The target was UPF0235 protein UU76_C0008G0013, from bacteria.

Target sequence: MRVTVFVKLKAKQEKIEKISDTELQVWLREQPVEGKANKELIKLLAKHLKVPQKNIEIISGKTSKHKILEIIM

Starting antibody Fv, with VH and VL each numbered sequentially: VH: QVQLQESGPGLVKPSQTLSLTCTVSGYSNIDYMDVNWIRQHPGKGLEWIGYIMALNLTNYNPSLKSRVTISRDTSKNQFSLKLSSVTAADTAVYYCARLMGPENYWGQGTLVTVSS VL: DVVMTQSPLSLPVTLGQPASISCRSSQSLLRSEGRNLLEWFQQRPGQSPRLLIYGASNRLSGVPDRFSGSGSGTDFTLKISRVEAEDVGVYYCYQYSGNLPTFGQGTKLEIK

Modelled complex:
């Protein structure tokens, strides 16, 4: 499944909110060091979806706050 | 053992909403379960309708997207399929299935006939 | 959308002989880590589909070893080394890459 994720960094708390059928808003505490934030995004989603991290891939927008992820089941 | 069972009316009139449930047993918390809905027209192949996964993320076959809704009721251990504005072309056996690699479970299927 | 094309669509086979079913995808199903998002299902007459092969080549526990899957990327094959009467049914390849999972058209295996 491909999911659009809108990321906000430097948040006071980690949070996930569903915006639509295929869209999530995600808040991360991480700084805007992209590689680190992307790893934390994948960890957070894997935890909430109960899937292995290897089943989540950023396929577009690795350097953007608007990302497209592929979640493999 | 995880088991899936489809249920609902076998006959639906044209223009009405087809409504099916998939009851799950043997799974600890269906909030984290993904379920696919799949149908098979008489004498034809398998057609993927859509699915729901954790966080209630949903995805639908573009050919059906305007008419289909998939949802979850955790308190009843059930998933639901609704298909609006049906025609005779929606006559099929409907399956719910978990298709997660080796974790692969299908219901027995339920025939829905759309007829006047 | 990923189109799955199976061949043949009808496969009459003599008991004890091998059978081979081809599935071709319009896009690569191979992930960067080496996994192919391709499965093979069997549907016996009057039954729900059942999984035979996942990841293009991994036989599910309880599936007879006469079934094998091979291929990568866009070209995949299901083989039955010696067909038995219980193998009658329709075989589907299935991909779950991207947004729209799709099945092949099905291959009907019959004993001739």

All structures and changes in binding described here were computed, and none was checked by experiment.

The first mutant carried VL R31F and was predicted to strengthen binding. In CDR-L1, Arg31 had formed a salt bridge with target Glu57 and rested against Ile72. Phenylalanine gave up the salt bridge but spread its contact over target Asn55, Glu57, Glu70 and Ile72. A flat ring can cover the hydrocarbon portions of polar side chains, which probably outweighed an exposed ion pair. This mutant became the template, the best design so far and the basis for further mutation.

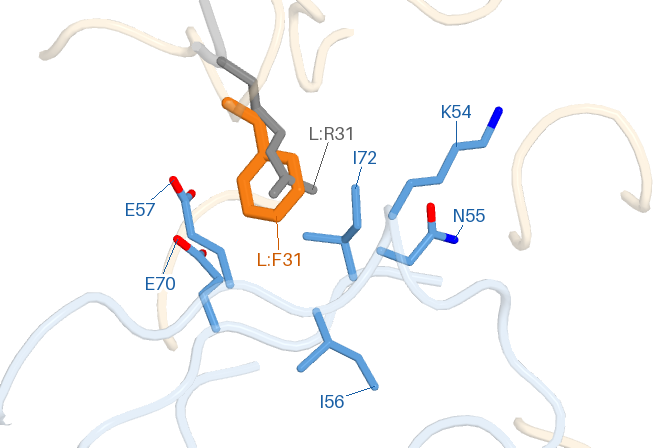
VL R31F near target Asn55, Glu57, Glu70 and Ile72, with the old side chain gray, the new one orange and target residues blue. In every panel, a dashed line is a polar contact in that particular model; the description keeps to bonds found in a majority of the models.

With VL S32P and G98A, the modelled interaction got weaker. Pro32 lay against target Glu57, which serine had only grazed, but Ala98 in CDR-L3 lost the hydrogen bond from the glycine backbone to target Glu70. That loss may have been responsible, although proline could also have constrained CDR-L1 unfavorably. Neither mutation was kept.

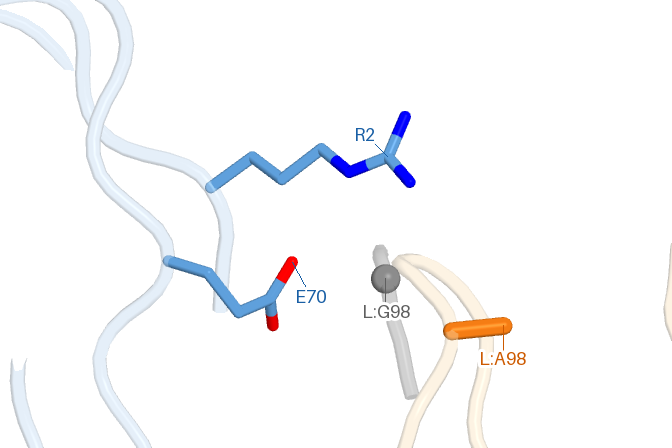
VL G98A with target Arg2 and Glu70.

Combining VH L57F with VL F31R and S97N left predicted binding about the same. In CDR-H2, Phe57 kept leucine's contacts with target Met1, Val3, Thr22 and Leu24 and also reached Lys18 and Asp21, but neighboring VH Thr58 lost its backbone hydrogen bond to Asp21. The restored VL Arg31 paired with target Glu57 and Glu70, while VL Asn97 made no lasting contact. Gains and losses may have cancelled, and the template stood.

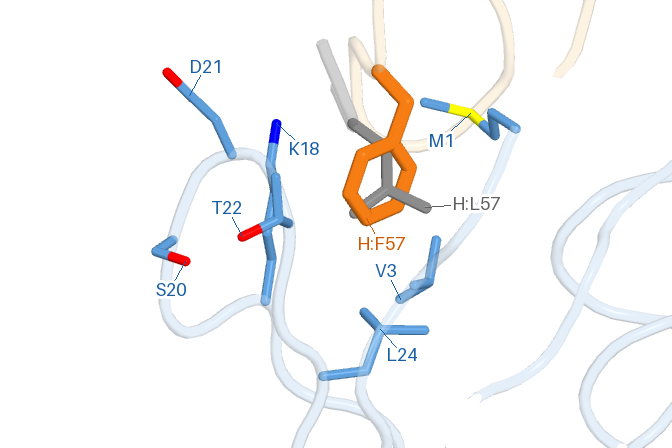
VH L57F among target Met1, Val3, Lys18, Asp21, Thr22 and Leu24.

The triple mutant VH Y32W, M53Y and L57Q was predicted to weaken binding greatly. In the template, Tyr32 touched target Lys50, Met53 lay against target Met1, Leu49 and Met73, and Leu57 occupied a largely hydrophobic patch. The mutant could not be placed reliably on the target, so its contacts were unknown. Crowding by the larger rings and a polar amide on that patch were both plausible causes. It was discarded.

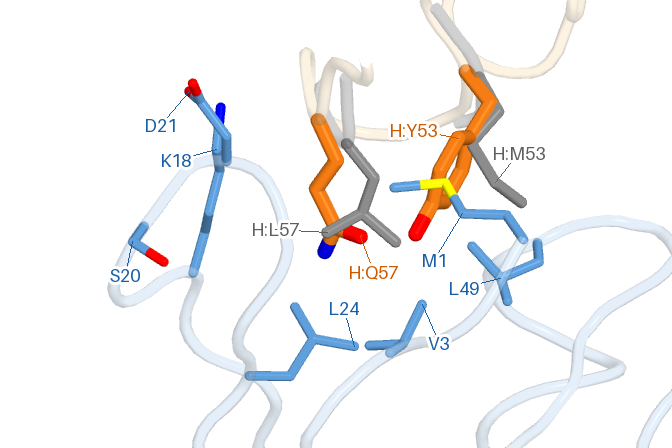
VH L57Q and M53Y laid onto the template's pose, near target Met1, Val3, Leu24 and Leu49.

VH N56D made essentially no difference to the modelled interaction. Both asparagine and aspartate hydrogen-bonded to target Lys18 through their backbone, which a side-chain swap can leave intact. The added negative charge formed no salt bridge with the lysine, and Asn56 was retained.

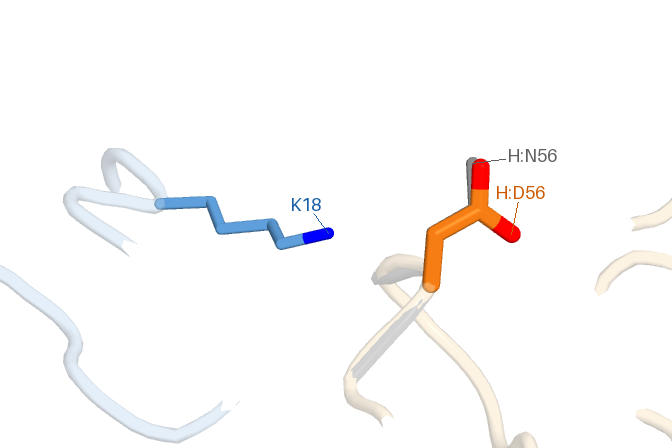
VH N56D beside target Lys18.

For VL S32T with R35E, predicted binding was again about level. Arg35 had hydrogen-bonded to target Asn55 and the backbone of Lys54, while sitting close to that lysine's positive charge. Glutamate removed the like-charge pairing but lost the bonds and scarcely reached Lys54. Thr32 picked up a bond to the Lys54 backbone and touched target Glu57, perhaps making up the difference. The template was unchanged.

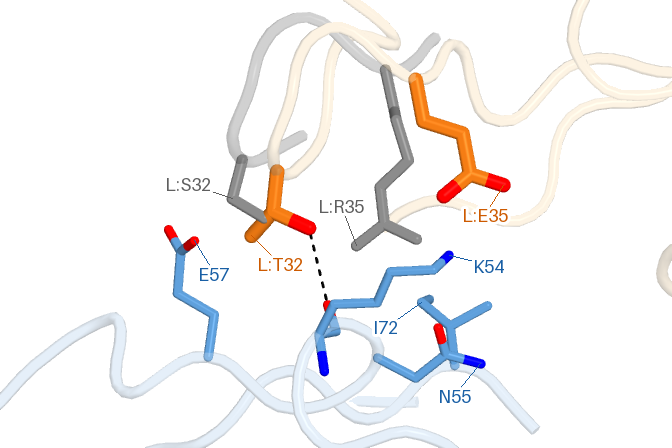
VL R35E and S32T near target Lys54, Asn55 and Glu57.

VH V35W together with Y51R was predicted to strengthen binding. Position 35 in CDR-H1 had no persistent target contact as either valine or tryptophan, and Arg51 only brushed target Met1, against which tyrosine had packed. Elsewhere, VL Ser32 gained a hydrogen bond to the target Lys54 backbone and VH Tyr32 reached target Leu49, while VH Asp34, Met53 and Leu57 lost some packing. These contacts did not clearly explain the gain, which may have come from a shift in how the loops were supported. Both mutations entered the template.

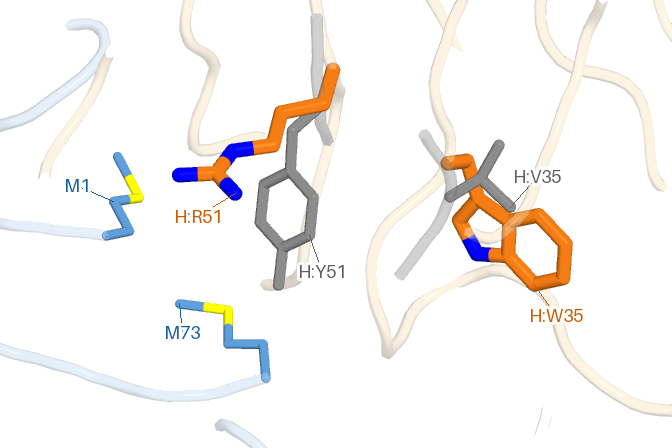
VH Y51R and V35W with target Met1 and Met73.

When VH M53A and T58I were added along with VL S97L, the modelled interaction got stronger. Ala53 still touched target Met1 and Met73 despite its smaller size. Ile58 lost threonine's side-chain hydrogen bond to target Asp21 but kept the packing and the backbone-to-backbone bond. VL Leu97 packed against target Glu70, which serine had hardly reached. VH Asp34, Arg51 and Asn56 also gained contact with target Met73, Met1 and Lys18, respectively. A closer overall fit was a likely explanation, though no single mutation could be credited. All three were carried forward.

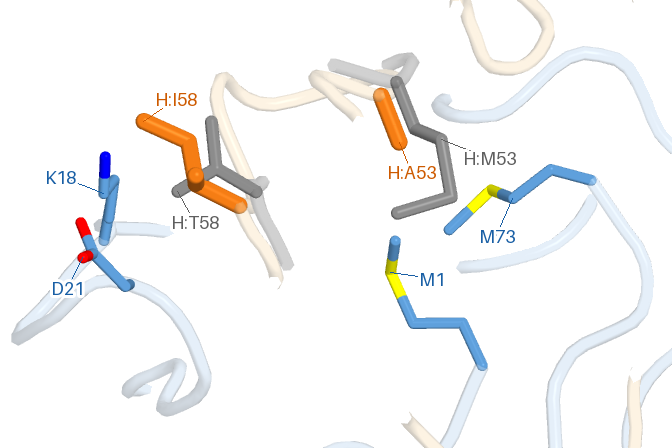
VH T58I and M53A near target Met1, Lys18, Asp21 and Met73.

VL E33Q had little effect on predicted binding. Glu33 had been only marginally in touch with target Lys54, and glutamine made no stable contact. VL Ser32 and Arg35 also lost interactions with that lysine, suggesting that this edge of the interface could loosen at little cost. The template kept Glu33.

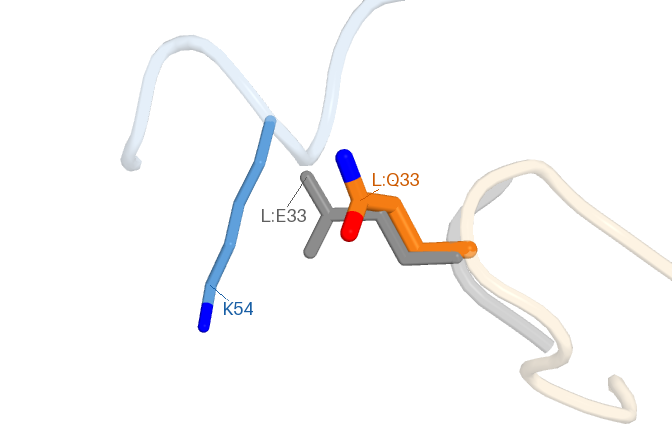
VL E33Q beside target Lys54.

The pair VL F31L and G98E was predicted to weaken binding sharply. Leu31 held on to target Ile72 but no longer covered Asn55, Glu57 or Glu70, and nearby contacts with Lys54 were lost. Glu98 kept the backbone bond to target Glu70 and added a salt bridge with Arg2. Losing the ring's broad contact seemed the likelier cause, although a new carboxylate near Glu70 might also have carried a cost. Both mutations were dropped.

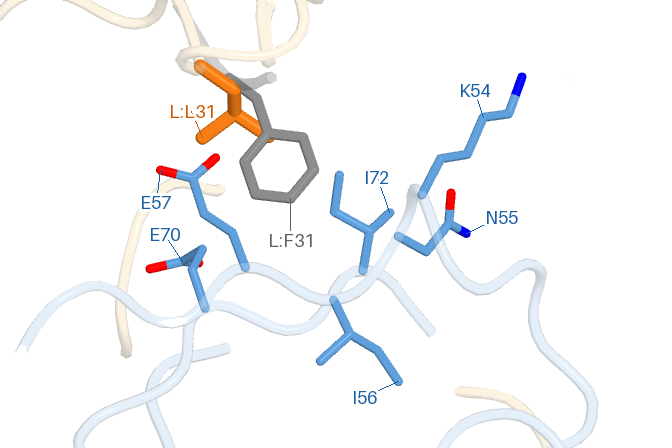
VL F31L near target Asn55, Glu57, Glu70 and Ile72.

With VH L57V and VL L37F, the modelled interaction became much weaker. The shorter Val57 reached target Met1 and Val3 but not Thr22 or Leu24. VL Phe37 packed on target Ile72 as leucine had, but VL Tyr96 lost its own contact there, and VH Tyr32 lost target Leu49. Underfilling one hydrophobic site and crowding another could each have contributed, and both leucines stayed.

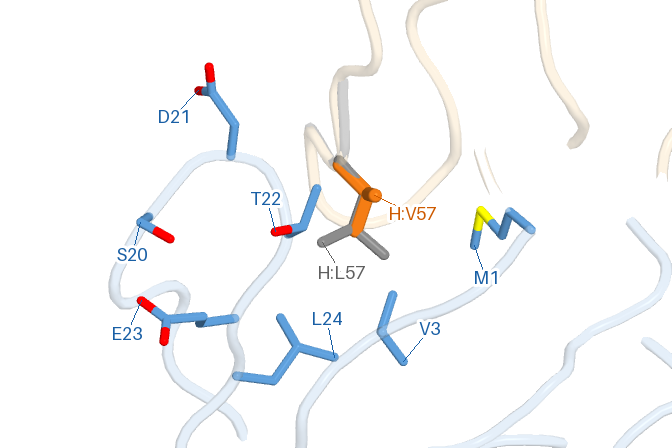
VH L57V with target Met1, Val3, Thr22 and Leu24.

A mutant bearing VH R51L and I58R with VL F31Y was predicted to weaken binding. Tyr31 preserved the ring's packing and added hydrogen bonding to the target backbone at Asn55, Ile56, Glu57 and Glu70. Arg58 formed a salt bridge with target Asp21 but came close to the like-charged Lys18. Leu51 made only faint contact with target Met1, and VH Ala53, VH Asn56 and VL Tyr96 lost packing. The new polar bonds, which must compete with water, apparently did not repay these costs, so the template remained.

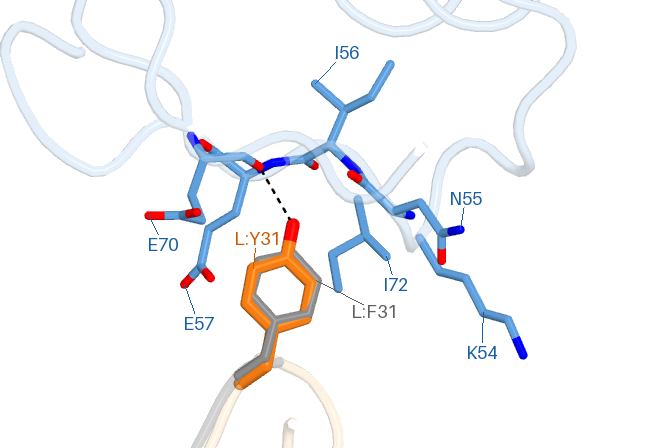
VL F31Y near target Asn55, Ile56, Glu57 and Glu70.

After VH N56S, the modelled interaction was virtually unchanged. Serine kept both the backbone hydrogen bond and the packing with target Lys18. Like the earlier aspartate, it suggested that the main chain mattered more here than the choice of small polar side chain. It was not adopted.

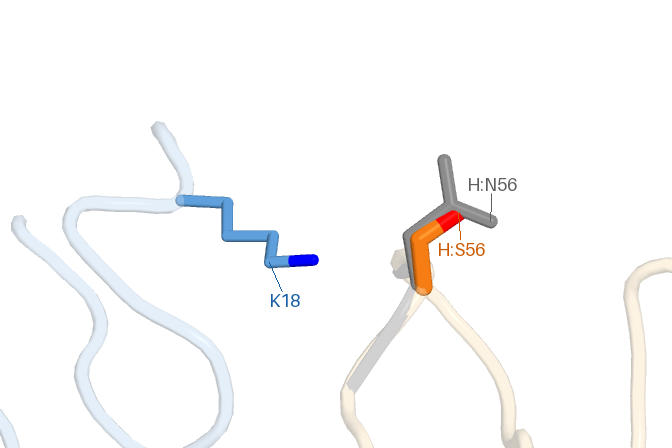
VH N56S beside target Lys18.

VH L57K combined with R98E was predicted to weaken binding severely. In the template, Leu57 lay on the patch around target Val3 and Leu24, and Arg98 in CDR-H3 hydrogen-bonded to the backbone of the target's C-terminal Met73. No dependable bound structure emerged for the mutant. Lysine would bring a charge onto a nonpolar surface, and glutamate could not donate arginine's hydrogen bond, so either might have been at fault. The pair was set aside.

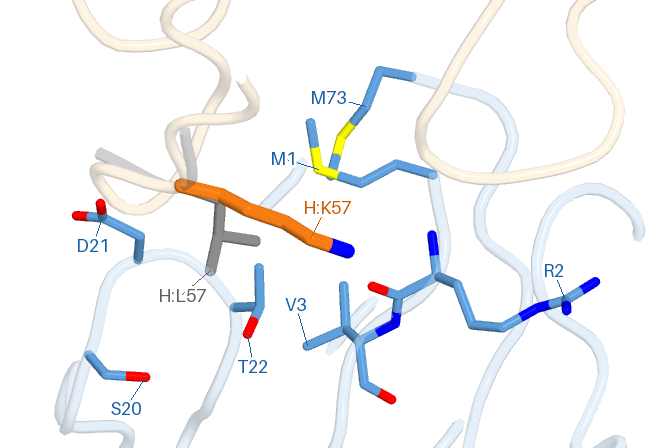
VH L57K laid onto the template's pose, near target Met1, Val3 and Thr22.

VH A53P and R98H with VL N99D also made the modelled interaction far weaker. The original VH Ala53 had touched target Met1 and Met73, VH Arg98 had bonded to the Met73 backbone, and VL Asn99 had packed on target Arg2 and bonded to its backbone. The mutant's position on the target was too uncertain to assign new contacts. Proline may have distorted CDR-H2, histidine may have been too short, and aspartate lacks asparagine's side-chain donor. None was retained.

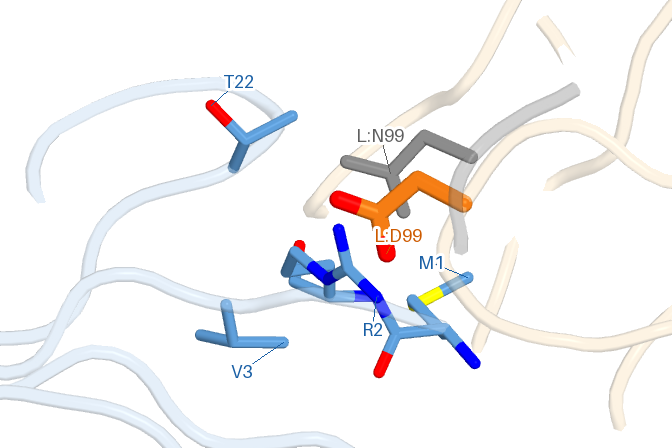
VL N99D laid onto the template's pose, near target Met1, Arg2 and Val3.

The combination VH Y32A, L57F and I58Y was predicted to weaken binding. Ala32 kept target Lys50 but lost Leu49. Phe57 extended its reach to target Lys18, Asp21 and Met73, yet VH Asp34 and Ala53 lost Met73, and VH Leu55 lost target Leu24. Tyr58 touched target Asp21 without the backbone-to-backbone bond. That bond had also vanished in the earlier Phe57 mutant, suggesting that the ring gained contacts by displacing its neighbors. The template was kept.

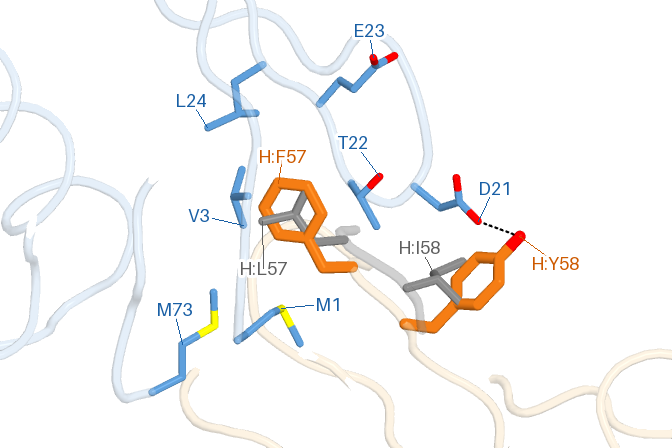
VH L57F and I58Y near target Met1, Val3, Asp21, Thr22, Leu24 and Met73.

The best design overall carried VH V35W, Y51R, M53A and T58I with VL R31F and S97L. It had a confidently modelled interface and was predicted to bind far more strongly than the starting Fv.

Final sequences: VH: QVQLQESGPGLVKPSQTLSLTCTVSGYSNIDYMDWNWIRQHPGKGLEWIGRIAALNLINYNPSLKSRVTISRDTSKNQFSLKLSSVTAADTAVYYCARLMGPENYWGQGTLVTVSS VL: DVVMTQSPLSLPVTLGQPASISCRSSQSLLFSEGRNLLEWFQQRPGQSPRLLIYGASNRLSGVPDRFSGSGSGTDFTLKISRVEAEDVGVYYCYQYLGNLPTFGQGTKLEIK

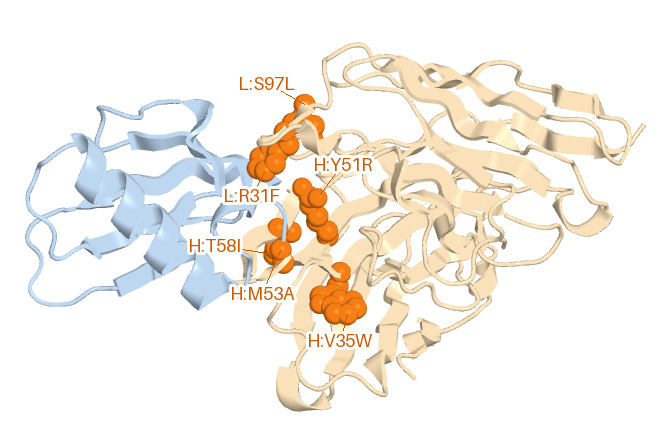
The whole final complex, with the target pale blue, the binder pale orange and side chains that differ from the start as orange spheres.

For this target, the predictions favored broad, well-fitted packing supported by backbone hydrogen bonds. The clearest preference was for phenylalanine at VL 31, lying across the target surface from Asn55 and Glu57 to Glu70 and Ile72. Leucine at VH 57 suited the patch of target Met1, Val3, Thr22 and Leu24. The best model also had VL Leu37 and Tyr96 against target Ile72, and VH Tyr32 against Leu49. Trp35 with Arg51 in VH was favored as a pair, and a small VH 53 with aliphatic VH 58 and VL 97 as a group.

The predictions also favored keeping the hydrogen bonds from VH 58 to target Asp21, VH Arg98 to Met73, VL Gly98 to Glu70 and VL Asn99 to Arg2, although none was tested alone. VH 56 tolerated small polar residues, and VL 33 did not need its charge. The changes to avoid, all inferred from combined mutations, were a shorter, polar or charged side chain at VH 57, leucine at VL 31, replacement of VH Arg98, proline at VH 53 or VL 32, and new salt bridges gained at the expense of packing.